Scientist: Which surface does this minibinder cover on its target, a DUF2141 domain-containing protein?

Target: MKKSILSILLLGVSYFTNAQQVKTNVDVYNVQKGKGTVVLNVYDKKENFLKRACFTKVQKVNQETMKFQIDLPRGTYAITVFQDLDTNGKLNSNWLGMPKEPVGNSTNFLPDGGAPTFRDCAVYILNNDATIKINLY

Starting binder: DKELQRIFFEMYKEFRRQKFSPETLKRLFEKYAKKKGFDPKDYNLSDENLEEVIAFFKRYFKVKQ

The predicted pose of the binder on its target:
């Protein structure tokens, strides 16, 4: 009886520690008001960057600054954002493969040829209620 | 094409005080392509395509400022 109670408490503590999610605010600036949706993609692995997000959140545009709240385990992530102006679910690109729609990332890295890498965009999600500010361009 | 994107970014870094029009951008690319060993005739440099590149750089440089 007393051994069973101790085992439950140990499992409970371990469970809470391993499953704890960190609340992160993402403020997205330079949104073109009145047009489409803002698509926020989170990547947790380098091999999945820009291919398969571990988490996606979409909000209809209602102002020039869009606020997101995401819950993720502690760790390293790359966050990308684009404004889907025509709501086709995709980031449209020009003839050179450059984005035709506003884009941004978690470090505000400005690539000067090609897409950014996971490493370029990587941030650590550690503290509850931290805010990541992303400027679309 | 990543290499082509880099050529356009290099052109900007060296000529950043110039106003880009399709005509100006085409002339600059022809100079840079020759300098880098590329044939400008291998690329579709229509005014429409060049205007799409100009639109991207206008957005990019607003943030960089």

Colleague: Mostly loops. The binder's first and third helices lie across the target's hydrophobic W95, L96, M98 and P99, its stretch from L110 to G114, and its terminal Y137. All structures and binding effects here are computed estimates, which would need experiments to confirm them.

Scientist: The first round gives the starting binder K13R/N49F/R59Y/Y60F. What happens?

Colleague: The set is predicted to impair binding severely, and no reliable complex emerges. Originally, binder R59 hydrogen-bonds to the target backbone at P99, and Y60 at L110 and P111. Phenylalanine lacks tyrosine's hydroxyl, and tyrosine cannot copy arginine's bonding geometry, so lost polar anchors are one possible cause.

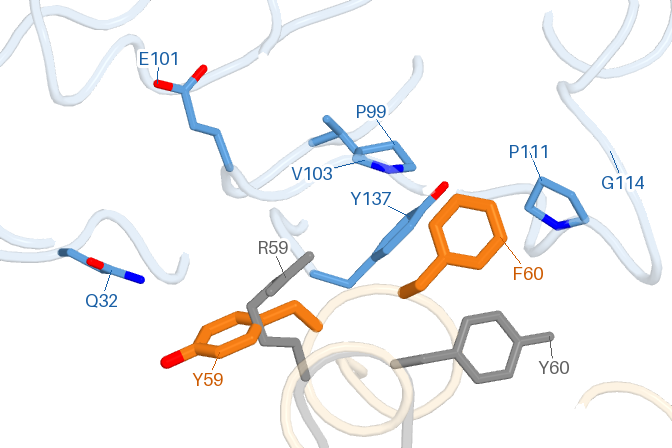
Y60F and R59Y near target P99, P111 and Y137, with old side chains gray, new ones orange and target residues blue. Throughout, dashed lines are the polar contacts of just the one model drawn; only those that persist from model to model count as bonds in the text.

Scientist: What about L4E/F9I/N44M/N49Y?

Colleague: Affinity is expected to fall sharply, with no dependable placement of the binder. L4E puts a charge where leucine meets the target's nonpolar L96, and F9I removes a ring lying against target M98, D112 and G113. Either could hurt, as could the changes near target W95. The start remains our reference, the best design so far.

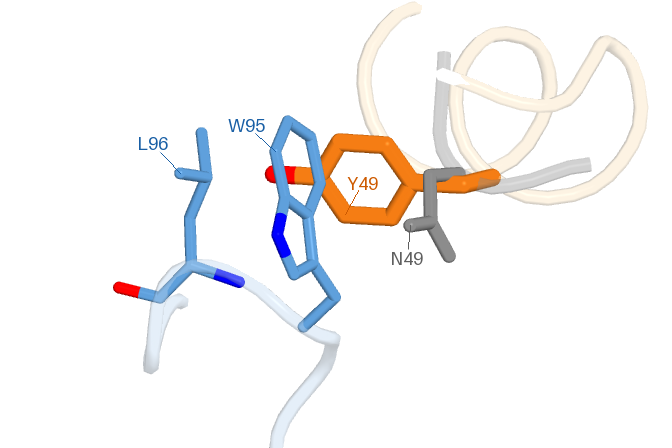
N49Y, overlaid on the earlier pose, beside target W95 and L96.

Scientist: And L45Y alone?

Colleague: Predicted binding is essentially unchanged. Leucine and tyrosine both rest against target W95 from this binder loop, so the larger ring seems tolerated without adding much. L45 stays.

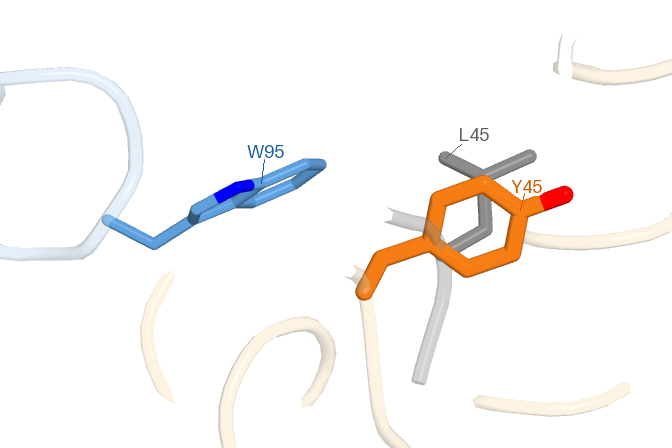
L45Y beside target W95.

Scientist: How does N49H compare?

Colleague: It is expected to enhance affinity, and becomes the reference. In the binder's third helix, histidine keeps asparagine's contact with target W95 and adds a hydrogen bond involving the backbone. Binder E52 also reaches W95, while V53 loses target L96. A closer fit around the tryptophan plausibly explains the gain.

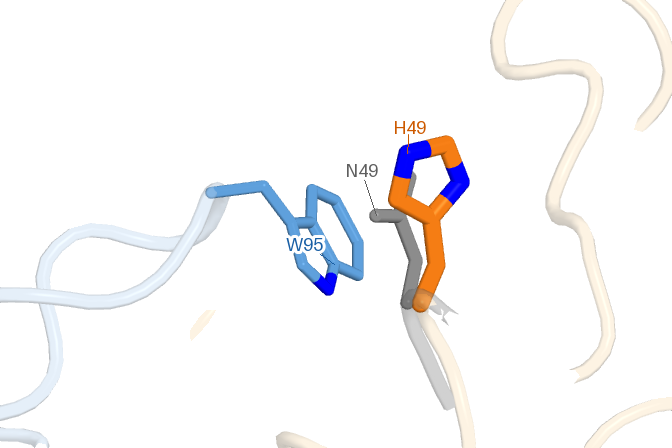
N49H beside target W95.

Scientist: Building on that, what does L45I/H49L/R59H do?

Colleague: It is predicted to impair binding badly, leaving the pose uncertain. Leucine has no polar group to offer target W95, and histidine is shorter than the arginine that reaches the backbone of target P99. Both may matter, though L45I cannot be excluded.

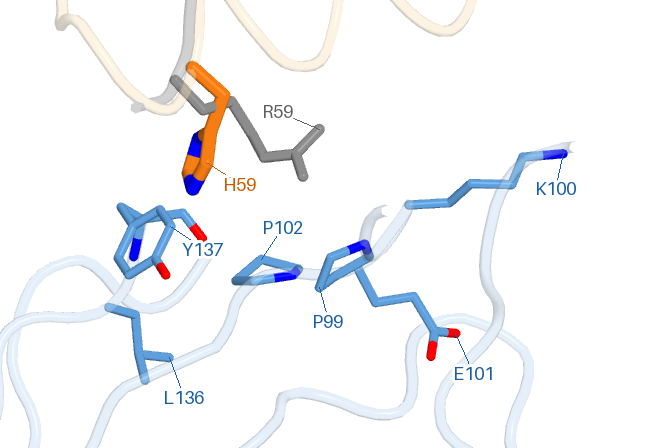
R59H, overlaid on the earlier pose, near target P99, E101 and Y137.

Scientist: Next comes Q5I/R17K/K26R.

Colleague: This round is predicted to improve binding, and all three mutations carry forward. Only binder position 5 makes steady target contact. Glutamine there hydrogen-bonds to the backbone of target L96 and G114 and touches L96 and M98; isoleucine simply leans on L96. A nonpolar partner may suit that leucine, but the shrinking contacts don't explain the gain, and Q5I is never isolated.

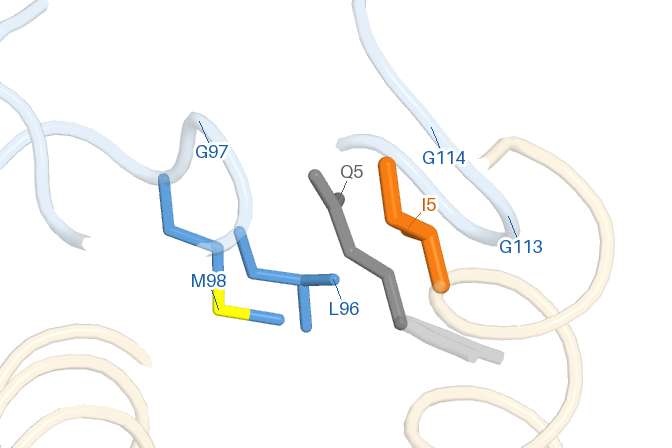
Q5I near target L96, M98 and G114.

Scientist: What follows from I5T/F57I/K64R?

Colleague: A large drop in affinity is expected, and the docking becomes unreliable. Threonine offers target L96 less hydrophobic surface, while F57I takes a ring away from target M98, so weaker packing is plausible. K64R preserves the charge that pairs with target D112.

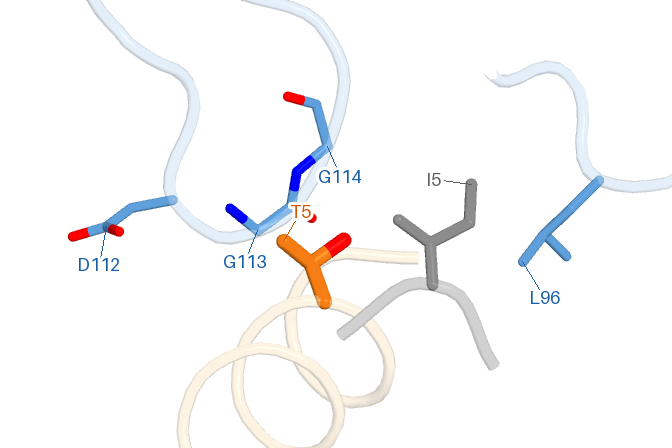
I5T, overlaid on the earlier pose, near target L96 and G114.

Scientist: And I5Y/E52L/R59W/Y60V?

Colleague: Together they are predicted to impair binding heavily, with no trustworthy pose to inspect. In the reference, binder E52 sits against target N94 and W95, while R59 and Y60 bond to the target backbone. All three become largely nonpolar, and a bulkier residue arrives by target L96, so blame cannot be assigned.

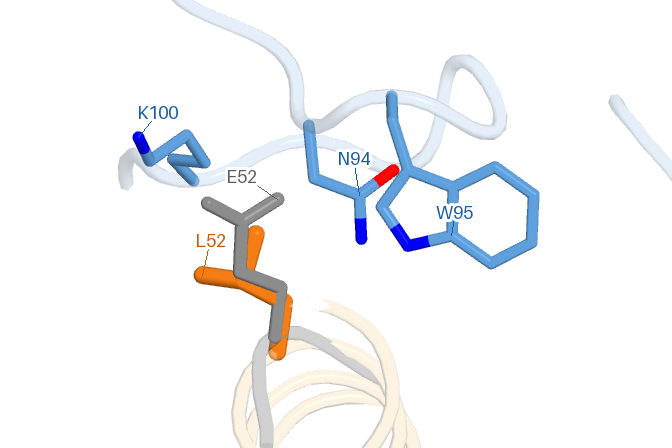
E52L, overlaid on the earlier pose, near target N94, W95 and K100.

Scientist: What about K2E/I54L?

Colleague: The pair is expected to reduce affinity. Neither position holds a steady contact with the target before or after, so the contacts offer no explanation.

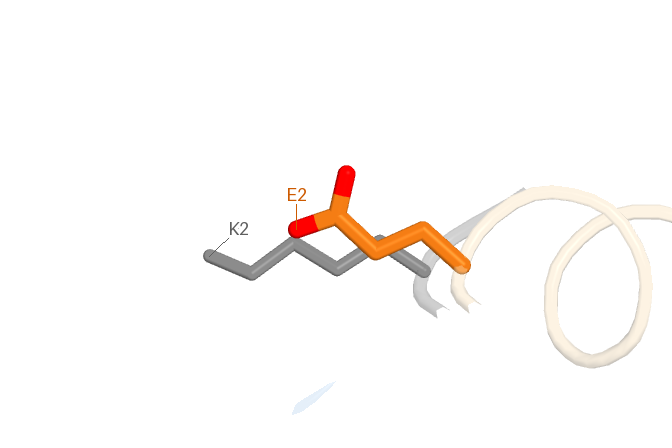
K2E, with no target residue close enough to draw.

Scientist: How does F8W/E52D/R59E/Y60F fare?

Colleague: Binding is predicted to suffer greatly, and the complex is poorly defined. R59E replaces a hydrogen-bond donor with an acid, a poor partner for backbone carbonyls such as that of target P99. Y60F removes a hydroxyl, E52D shortens a side chain, and F8W might crowd target W95 and L96.

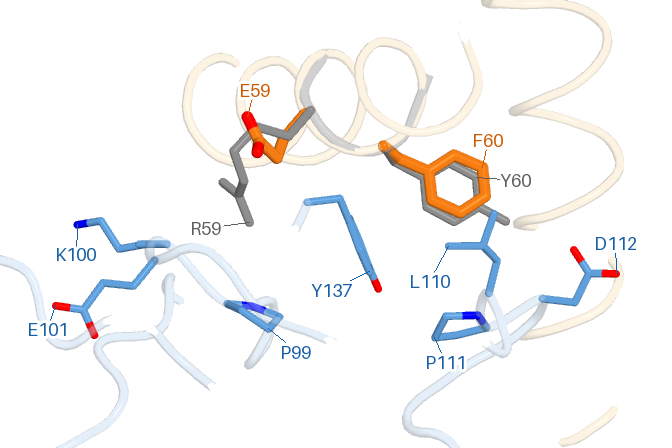
Y60F and R59E, overlaid on the earlier pose, near target P99, P111 and Y137.

Scientist: Suppose the binder takes D1N/H49Q.

Colleague: Expected affinity stays about level, so the reference stands. Glutamine reproduces histidine's hydrogen bond and packing with target W95, suggesting that a polar side chain of similar reach serves without a ring. Binder N1 newly touches target L96, with no evident benefit.

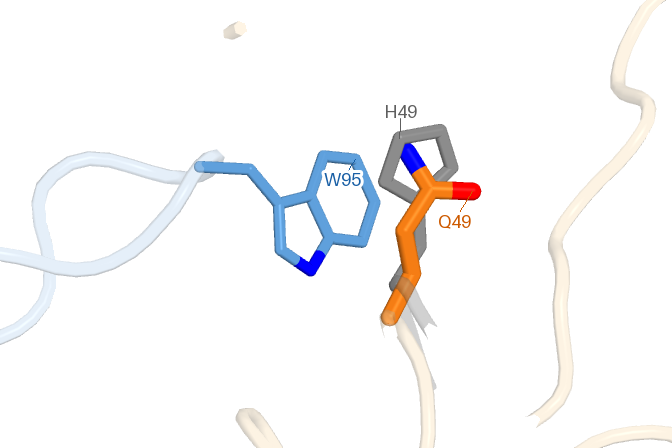
H49Q beside target W95.

Scientist: And F9M/Y12F/R16L/A55D?

Colleague: These are expected to reduce affinity substantially, although a pose is still obtained. Methionine keeps phenylalanine's contact with target D112 but loses G113, and binder position 12 loses its faint touch on D112. Those losses seem small for such a drop. Positions 16 and 55 make no steady contact, but aspartate could destabilize the binder's third helix.

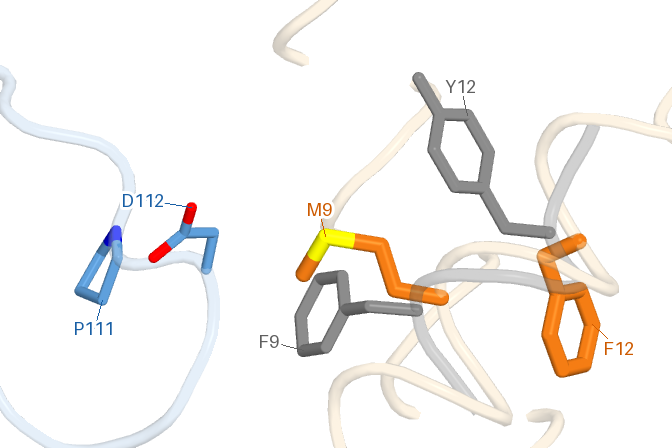
F9M and Y12F near target P111 and D112, with the old binder overlaid on the new pose.

Scientist: Now F9G/H49Q/Y60I/K64Y?

Colleague: The combination is predicted to improve binding, making it the new reference. Glycine only grazes target G113 and G114, while Q49 keeps the bond to target W95. I60 trades tyrosine's hydrogen bond to target P111 for packing, and Y64 stays against target L110 but gives up lysine's salt bridge to D112.

Meanwhile, binder K13 pairs with target D112, and R59 adds backbone hydrogen bonds to target E101 and Y137. That rearrangement may outweigh the losses, though no single mutation can be credited.

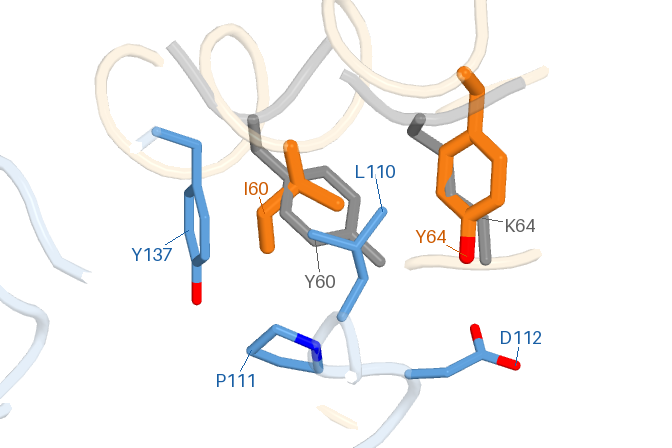
Y60I and K64Y near target L110, P111, D112 and Y137.

Scientist: From there, what does G9M/K58R do?

Colleague: It makes little difference to predicted binding and is not kept. Methionine reaches target P111, G113 and G114, while binder position 58 stays off the interface. Extra contact evidently does not guarantee a gain.

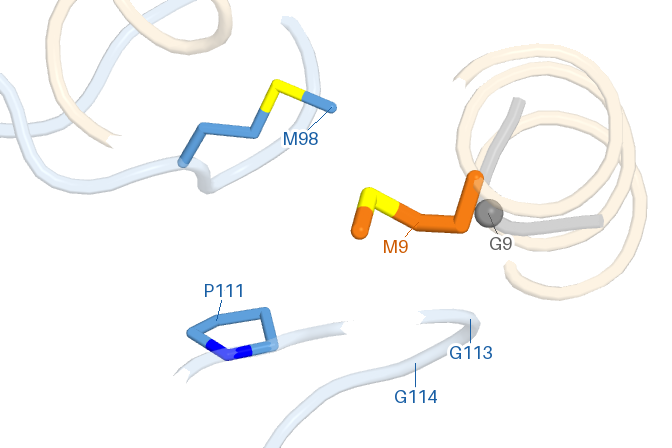
G9M near target P111, G113 and G114.

Scientist: And G9F/Y64Q?

Colleague: This pair is expected to enhance affinity, and both mutations enter the reference. Phenylalanine spans target M98 and P111 through G114, whereas Q64 only brushes the target's L110. Binder E52 gains a salt bridge with target K100 as K13 loses its own with D112. A flat ring may suit this glycine-rich loop, but Y64Q could contribute too.

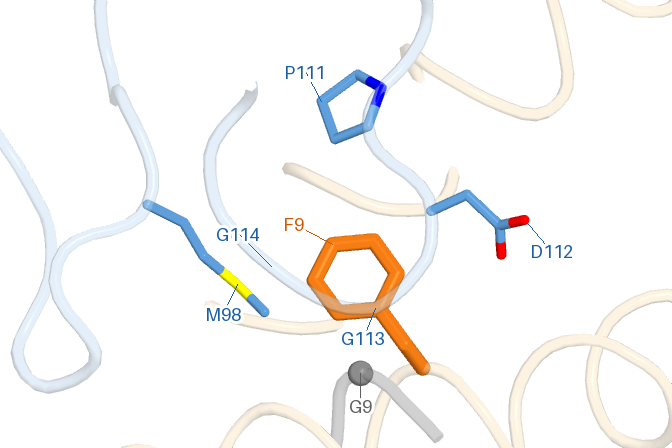
G9F near target M98, P111, D112, G113 and G114.

Scientist: What about L4T/F56T/R59Q?

Colleague: A steep loss of affinity is predicted, with no credible binding arrangement. Small, polar threonines replace binder L4, which covers target W95 and L96, and F56, which covers target M98, P99 and Y137. Glutamine is also unlikely to reproduce R59's bonds to three target residues.

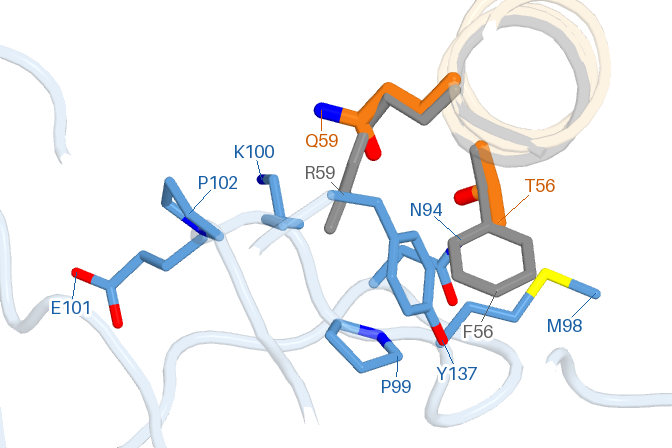
R59Q and F56T, overlaid on the earlier pose, near target M98, P99, E101 and Y137.

Scientist: How about I5L/R6E/F9A/F56M?

Colleague: That set is predicted to impair binding. L5 touches target M98 as well as L96, and M56 keeps phenylalanine's partners, but A9 barely reaches the target's D112 to G114, and position 6 loses its slight contact with G113. The salt bridge to target K100 also disappears. Thinner packing may contribute, despite new contacts from binder Y12 and F57.

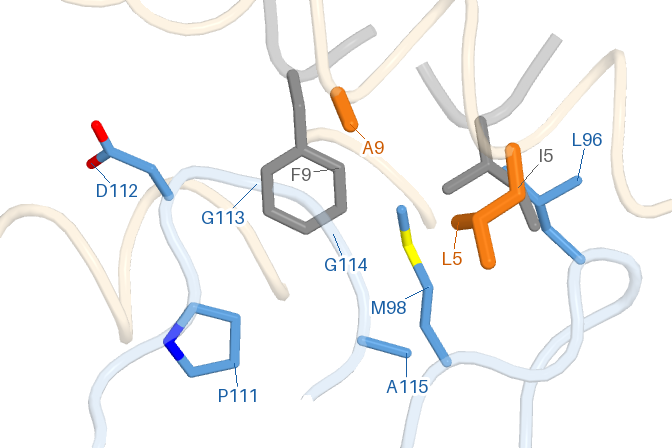
F9A and I5L near target L96, M98 and P111 through G114.

Scientist: And F9Y/F56L/R59Y?

Colleague: Affinity is expected to drop markedly, and the binder's placement is unresolved. F9Y adds a hydroxyl to a closely surrounded ring, F56L shrinks the cover over target M98 and P99, and R59Y removes the arginine that bonds to the target backbone. Any of these could be responsible.

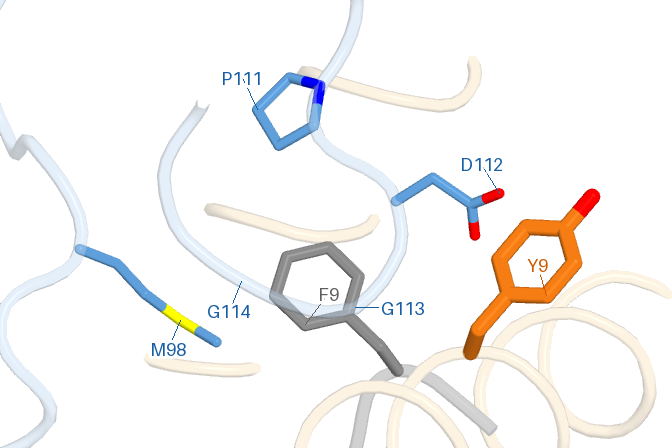
F9Y, overlaid on the earlier pose, near target M98 and P111 through G114.

Scientist: Which design comes out best overall?

Colleague: The reference established by G9F/Y64Q: DKELIRIFFEMYKEFRKQKFSPETLRRLFEKYAKKKGFDPKDYNLSDEQLEEVIAFFKRIFKVQQ

It differs from the start by Q5I/R17K/K26R/N49Q/Y60I/K64Q and is predicted to bind far better, with a confidently modelled interface.

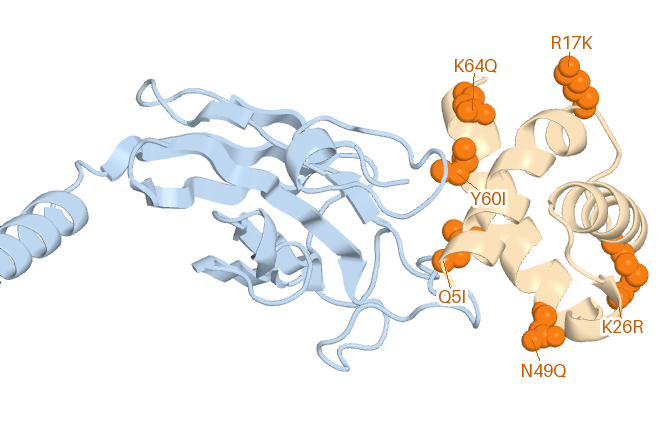
The final complex, target pale blue and binder pale orange, with side chains that differ from the start as orange spheres.

Scientist: So what does this target want from a binder?

Colleague: The predictions favor hydrophobic cover with a few polar anchors. Binder L4, I5, F8, L45 and V53 surround target W95 and L96, with histidine or glutamine at 49 supplying a hydrogen bond. Binder F9 lies along the target's P111 to G114 loop, F56 and F57 cover target M98, and I60 and V63 pack around target L110, P111 and Y137. Binder E52 pairs with target K100, and R59 bonds to the target backbone.

They disfavor replacing R59: every variant that does so loses a reliable pose, although always alongside other mutations. With the same caveat, avoid small polar or charged residues at binder positions 4, 5 and 56. Positions 9, 60 and 64 appear more adaptable, depending on their neighbors.